Shaping a nanobody against a TubC docking domain protein

The binder covers a largely helical surface of a TubC N-terminal docking domain-containing protein from Planctomycetia. Valine, methionine and leucine side chains form a hydrophobic patch there, bordered by polar and charged groups. The binder is a nanobody of 112 residues, and numbering runs sequentially along each chain shown. All structures here are models, and the effects on binding are estimates that no experiment has tested.

Target sequence: MTARELLDELDRLRVRIVVEGGNTILRPEKGSNVAARMKQLEPDLARHRSELLELAGSDRWDQGWAVRRMAAADAAVAASGVPGTDPEVQAAVEQVLACHAERDRGGLEEWCQVIEQVVRDPKRRRRP

Starting design: EVQLVESGGGLVQAGGSLRLSCVASGISLSYHMMAWYRQPPGNERDWVATIVEGETFYADSVKGRFTVSRDNAKNTLYLQMNSLEPEDTATYYCWDWRGHIWGQGTLVTVSS

Folding the sequences together gives this model.
């Protein structure tokens, strides 16, 4: 397995990578039964340890991306003539903020697209 | 009633500086993601800068010249604009994501 594939497998198993005192620790979720699978993965975990530490230490959350993605959604609202106080816009914005707080990149993208879809509706664009 | 009021715009020569203010009323700006946008004459509204969780982000066209900051005690967002160029001419808007509101805008004109 590649280091990326191995990281994805740990995510599927709900095994967290924790850096503690400069060490990388694999922490399964309480009550999970992953011991047999983790044993199978041991040779690959050992082979890719330094690469896994590098990948786990890299920030998969890109705050600059998030800011620019949200700015594109804002620009779409501004261009549409739909007021920012529109209840559907507000509801989607609250979801974007929740995804931002949780560092949920996929969710943030999805809800920014919802904002853009809501304001592209011809009926909504001409209402105010 | 929630309002954002921008001020500090005006006429300035190229190479000059301005500081824009955005004062909020009816809402606390603490912990908010706040942004500055600008709308050049005859163009779409463009993103300028964002402040979120103590971090600042800038459009490439203003990076190194503009600085966004916040004073939570005064409920005010600032945009310090240095080394102004004629292409910075625009109406500048303050935006609050959590409040879902725009300000009325303040006009900046940069003459050559």
């Amino acid at each position: 397995m590649t280091a990326r594939e191995l990281l994805d497998e740990l995510d599927r198993l709900r095994v967290r990578i924790v850096v503690e005192g400069g060490n990388t620790i694999l922490r399964p979720e309480k009550g999970s039964n992953v011991a047999a699978r983790m044993k199978q993965l041991e040779p690959d975990l050992a082979r890719h340890r330094s690469e896994l530490l590098e990948l786990a230490g890299s920030d998969r959350w890109d705050q600059g991306w998030a800011v620019r993605r949200m700015a594109a959604a804002d620009a779409a609202v501004a261009a549409s003539g739909v007021p920012g106080t529109d209840p559907e816009v507000q509801a989607a914005v609250e979801q974007v903020l929740a995804c931002h707080a949780e560092r949920d990149r996929g969710g943030l993208e999805e809800w920014c697209q919802v904002i853009e879809q809501v304001v592209r509706d011809p009926k909504r664009r001409r209402r105010p | 009633e929630v309002q954002l009021v921008e001020s500090g715009g005006g006429l300035v020569q190229a190479g000059g500086s301005l500081r824009l203010s955005c004062v909020a009323s009816g809402i606390s700006l603490s912990y908010h993601m706040m942004a500055w946008y600008r709308q050049p004459p005859g163009n779409e509204r463009d993103w300028v800068a964002t402040i979120v969780e103590g971090e600042t982000f800038y459009a490439d066209s203003v990076k190194g010249r503009f600085t966004v900051s916040r004073d939570n005690a005064k409920n005010t967002l600032y945009l310090q604009m240095n080394s102004l160029e004629p292409e910075d001419t625009a109406t500048y808007y303050c935006w609050d994501w959590r409040g879902h509101i725009w300000g009325q805008g303040t006009l900046v004109t940069v003459s050559s």

At the start, Trp97 in the binder's CDR3 loop lies on the target's Met70, Val93, Val96 and Leu97. The binder's Tyr37, Trp95 and Trp97 hydrogen bond to target Asp74, while its framework Trp47 rests against Val67, Arg68 and Ala71. Each design below is made from the running best and compared with it.

The first design is Met33Phe + Trp97Phe. Met33, in CDR1, touches the target's Met70 and His100, and Trp97 spans the hydrophobic patch and Asp74. The pair is predicted to strengthen binding greatly and becomes the running best. The binder shifts, and Phe33 adds target Val67 and Leu97 to the old contacts. Phe97 keeps the patch but gives up Asp74, as does the binder's Tyr37, which now meets Val67. Two nonpolar rings probably suit this greasy surface, though the credit cannot be divided between them.

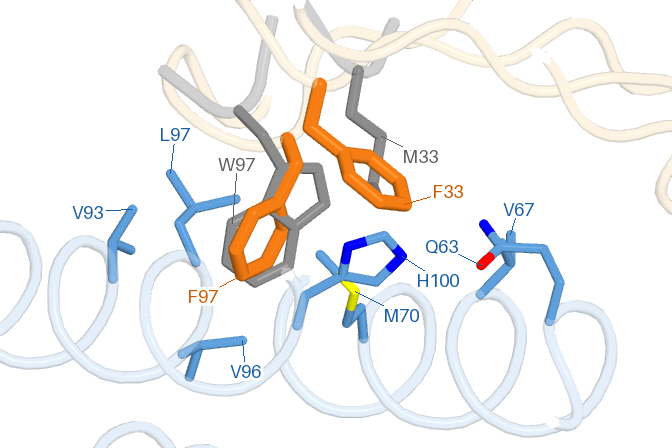
Met33Phe + Trp97Phe near target Val67, Met70, Val93 and Leu97, with old side chains gray, new ones orange and target residues blue. Here and below, any dashes link polar atoms that lie close in one sampled model; a bond that most other predictions lack is treated as absent in the text.

Phe33Leu + Phe97Leu replaces both rings, which share the target's Met70 and Leu97. Binding is predicted to weaken sharply, and no reliable bound arrangement emerges. Leucine is hydrophobic too, but its smaller, branched side chain may not cover what a flat ring does.

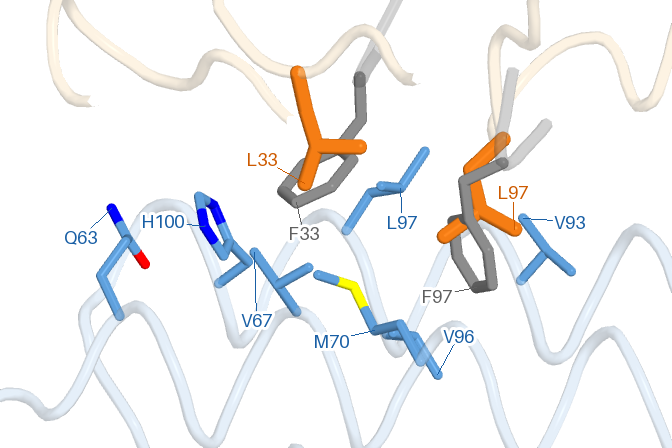
Phe33Leu + Phe97Leu with target Val67, Met70, Val93, Leu97 and His100.

His100Thr changes the binder's own His100, in CDR3, which now hydrogen bonds to target Asp74 and touches Val77, Gly84 and Val89. This is predicted to impair binding. Threonine still touches Asp74 but loses the other contacts and the hydrogen bond, and the binder's Trp102 also loses a bond to Asp74. The shorter side chain seems unable to bridge the acid and its neighbors.

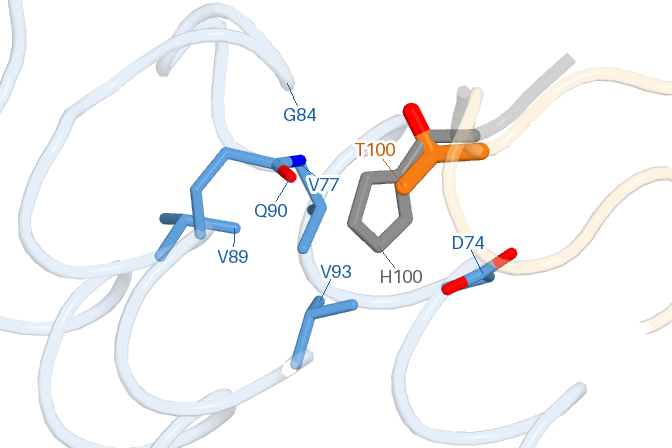
His100Thr with target Asp74, Val77, Gly84 and Val89.

In Phe97Tyr + Arg98Lys, the ring on the patch changes along with its neighbor, an arginine that forms a salt bridge with target Glu94 and a backbone hydrogen bond to Gln90. The prediction is weaker binding. The binder shifts, and Tyr97 hydrogen bonds to Asp74 but keeps only Met70 from the patch. Lys98 merely grazes target Leu97. The new hydrogen bond apparently does not repay the lost packing and salt bridge.

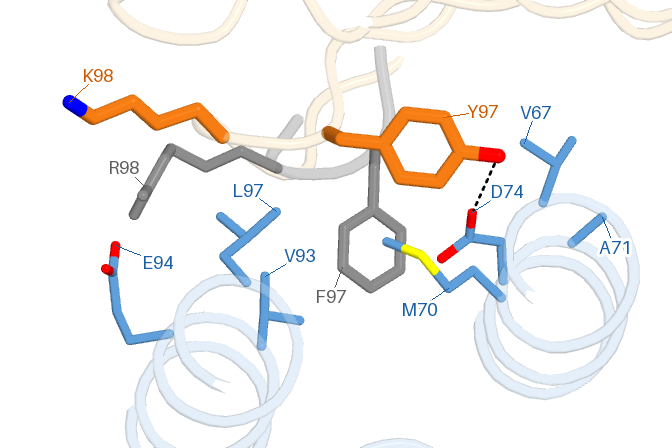
Phe97Tyr + Arg98Lys with target Met70, Asp74, Val93, Glu94 and Leu97.

Glu55Gln + Phe57Met alters CDR2, where Glu55 pairs with target Arg103 and Phe57 lies against the target's Gln63, His100 and Arg103. These mutations are predicted to weaken binding. Met57 keeps Gln63 and His100, but neutral Gln55 hardly reaches Arg103. Losing the charge pair is a plausible cause, although the two mutations are not separated.

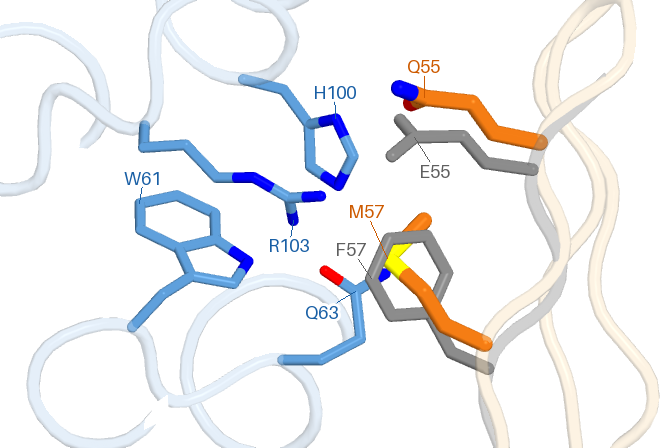
Glu55Gln + Phe57Met with target Gln63, His100 and Arg103.

Gly99Asn adds a side chain at a CDR3 position that has no lasting contact with the target. It is predicted to impair binding severely, leaving no dependable model of the complex. Contacts do not explain this. Glycine can adopt backbone angles that other residues find costly, and the loop may need that freedom to place its neighbors.

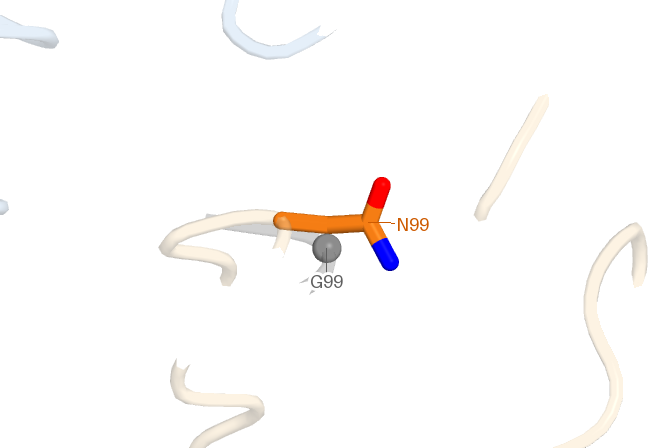
Gly99Asn, with the variant overlaid on the earlier design's pose and no target residue near enough to draw.

Phe57Thr + Phe97Gly removes the ring beside target Gln63 and Arg103 and the ring on the hydrophobic patch. Much weaker binding is predicted, with no trustworthy placement of the binder. Glycine leaves nothing to cover Val93 and Val96, a likely cost, though the threonine may contribute.

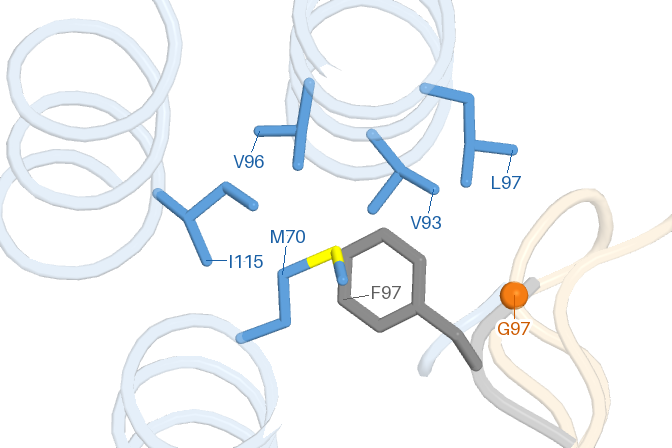
Phe97Gly with target Met70, Val93, Val96 and Leu97.

Glu55Asp + Arg98Ser changes the binder's salt bridge partners for target Arg103 and Glu94. The combination is predicted to weaken binding greatly, and the position of the binder becomes uncertain. Aspartate keeps the charge with less reach, while serine has neither arginine's charge nor its length, so both bridges may be compromised.

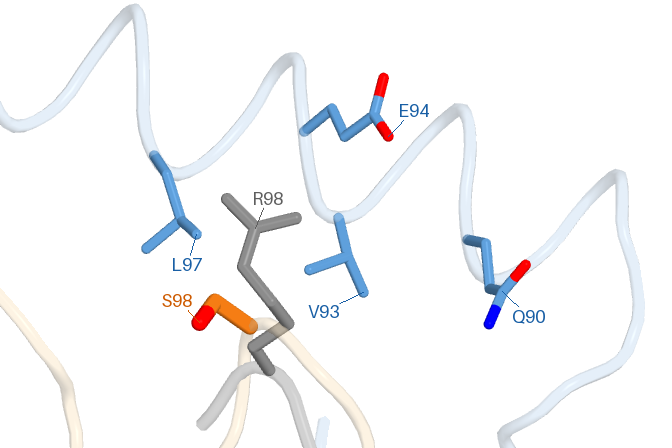
Arg98Ser with target Gln90, Val93, Glu94 and Leu97.

Phe97Leu + His100Ile exchanges the binder's ring on the patch and its histidine at target Asp74 for aliphatic residues. Here binding is predicted to be badly impaired, and no convincing complex forms in the model. Isoleucine's side chain cannot hydrogen bond to the acid, and leucine may underfill the patch. Either could be responsible.

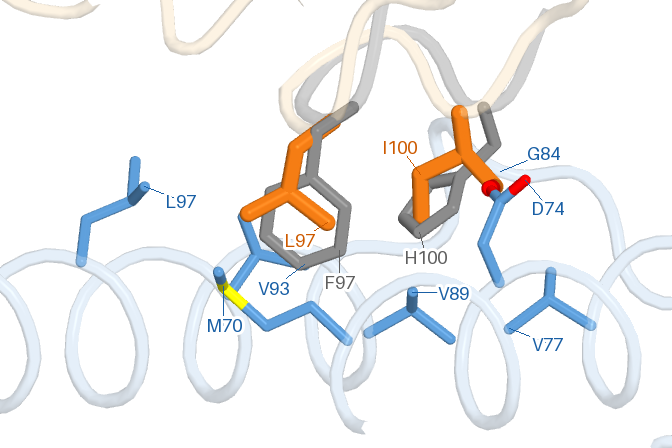
Phe97Leu + His100Ile with target Met70, Asp74, Val77, Val93 and Leu97.

Val52Phe enlarges a CDR2 residue that only brushes the target's His100. It is predicted to improve binding and is carried forward as the running best. Phe52 reaches target Leu97, and the binder's Arg98 now leans on that leucine too, although Trp102 loses its hydrogen bond to Asp74. The larger side chain probably buries an edge of the patch that valine could not reach.

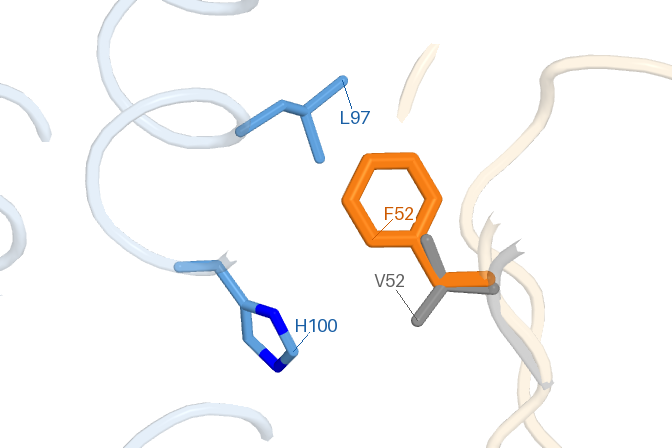
Val52Phe with target Leu97 and His100.

Phe57Glu puts an acid in place of the ring that touches the target's Gln63, His100 and Arg103. Predicted binding is essentially unchanged, and the running best keeps Phe57. Glu57 retains Gln63 and forms a salt bridge with Arg103, while the binder's Thr50 picks up Val67. The bridge adds no evident benefit, perhaps because charge pairs at the rim of an interface compete with water.

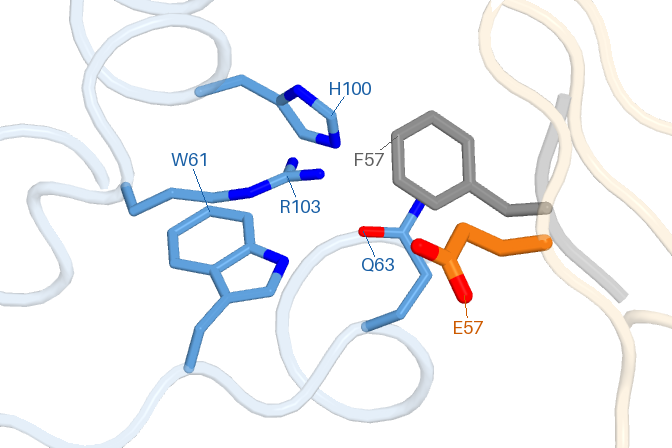
Phe57Glu with target Trp61, Gln63, His100 and Arg103.

His32Asp + Phe57Glu combines that same replacement of the ring with a mutation at a CDR1 histidine that makes no steady target contact. This design is predicted to weaken binding markedly. Glu57 behaves as before, and Asp32 makes no steady contact either. Since Phe57Glu alone is neutral, the loss points to His32Asp, at least in this pairing. The contacts offer no explanation, but the added charge might disturb the loop that carries Phe33.

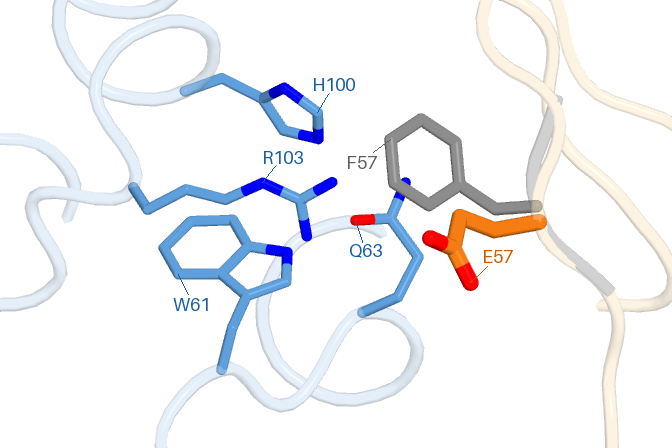
Phe57Glu with target Trp61, Gln63, His100 and Arg103.

Phe57Leu tries an aliphatic residue in place of the ring at target Gln63, His100 and Arg103. A large loss of binding strength is predicted. Leu57 turns up against Val67 and Arg68 instead. Because glutamate is tolerated here, the missing ring is an unlikely explanation, and leucine may instead favor a different, poorer fit.

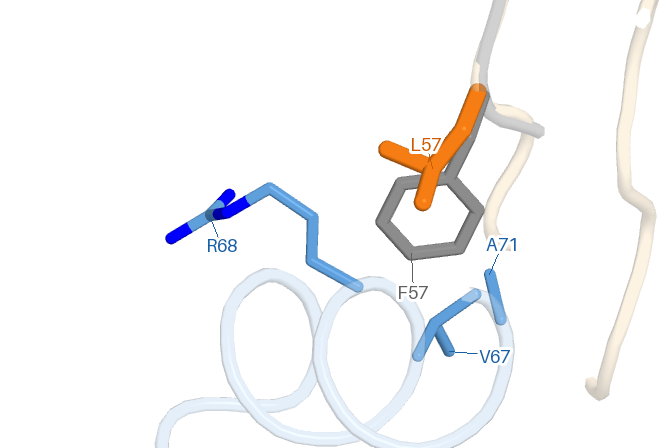
Phe57Leu with target Val67, Arg68 and Ala71, the old binder overlaid on the new pose.

Phe33Ser + Phe52Tyr adds polarity to two residues that touch target Leu97, with Phe33 also covering the target's Val67, Met70 and His100. The pair is predicted to impair binding heavily, and the binder finds no well-defined position. Serine probably leaves much of that surface uncovered, while the effect of the tyrosine cannot be judged separately.

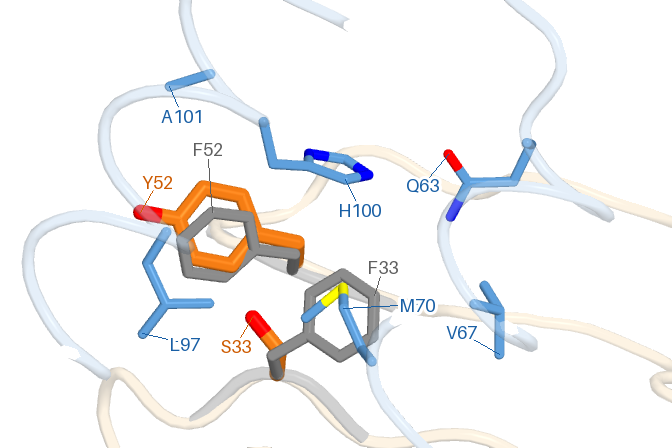
Phe33Ser + Phe52Tyr with target Val67, Met70, Leu97 and His100, the variant overlaid on the earlier design's pose.

Phe57Gly deletes the side chain that meets the target's Gln63, His100 and Arg103. Binding is predicted to stay about the same, so the running best stands. Gly57 has no steady contact, the binder's Thr50 gains Val67, and Arg98 loses its touch on Leu97. The ring at 57 thus appears dispensable despite its contacts, which supports the idea that leucine there introduces a problem of its own.

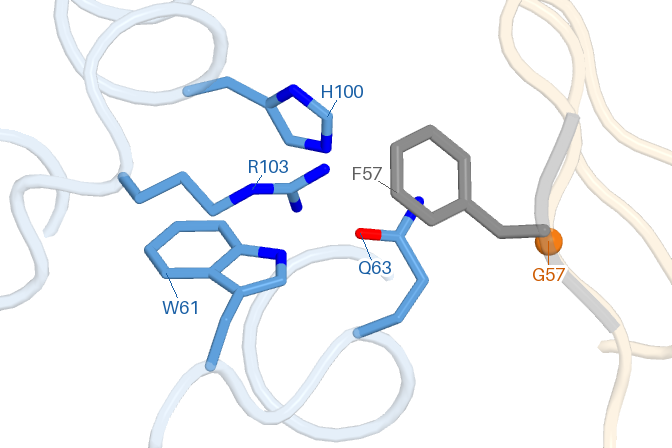
Phe57Gly with target Trp61, Gln63, His100 and Arg103.

Phe33Leu, now on its own, replaces the ring on the target's Val67, Met70, Leu97 and His100. It is predicted to weaken binding drastically, with no credible bound arrangement. This isolates position 33 and suggests that hydrophobicity alone is not enough. The breadth and reach of the ring probably matter.

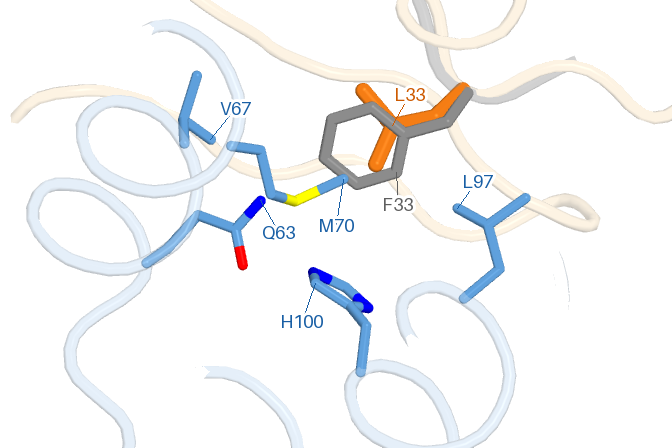
Phe33Leu with target Val67, Met70, Leu97 and His100, the variant overlaid on the earlier design's pose.

Phe57Glu + His100Asn replaces the ring near target Arg103 and the binder's histidine, which bonds to Asp74 and touches Val77 and Gly84. The prediction is far weaker binding, and the modeled complex is unreliable. With Phe57Glu neutral alone, His100Asn is the likely cause. Asparagine can donate hydrogen bonds but, like threonine and isoleucine, lacks the ring that may let histidine bond and pack at once.

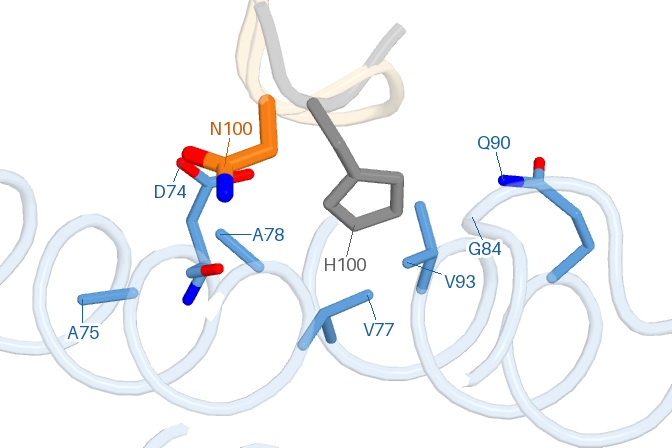
His100Asn with target Asp74, Val77 and Gly84, the variant overlaid on the earlier design's pose.

The best design overall is Met33Phe + Val52Phe + Trp97Phe. It is predicted to bind much more strongly than the starting design, and its interface is modeled with confidence.

Final design: EVQLVESGGGLVQAGGSLRLSCVASGISLSYHFMAWYRQPPGNERDWVATIFEGETFYADSVKGRFTVSRDNAKNTLYLQMNSLEPEDTATYYCWDFRGHIWGQGTLVTVSS

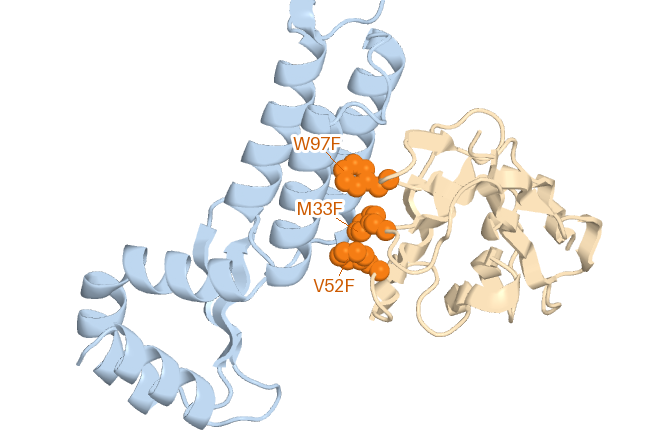
The whole final complex, with the target pale blue, the binder pale orange and the side chains that differ from the start as orange spheres.

The predictions favor a binder that covers the target's Val67, Met70, Val93, Val96 and Leu97 with nonpolar rings, namely phenylalanine at binder positions 33, 52 and 97. Single mutations support the choices at 33 and 52, whereas 97 changes only in pairs. The binder's Tyr37 and Trp47 add packing on Val67, though neither is varied.

Around that core, the predictions favor histidine at binder position 100, which joins Trp95 in hydrogen bonding to target Asp74. They also favor keeping the binder's Glu55 opposite Arg103 and its Arg98 opposite Glu94, again on evidence from paired mutations. Position 57 accepts phenylalanine, glutamate or glycine, but leucine is disfavored. The changes to avoid are smaller or more polar residues on the hydrophobic patch, shortened or neutralized salt bridge partners, and asparagine at binder Gly99 or aspartate at His32, two positions that appear to matter without steadily touching the target.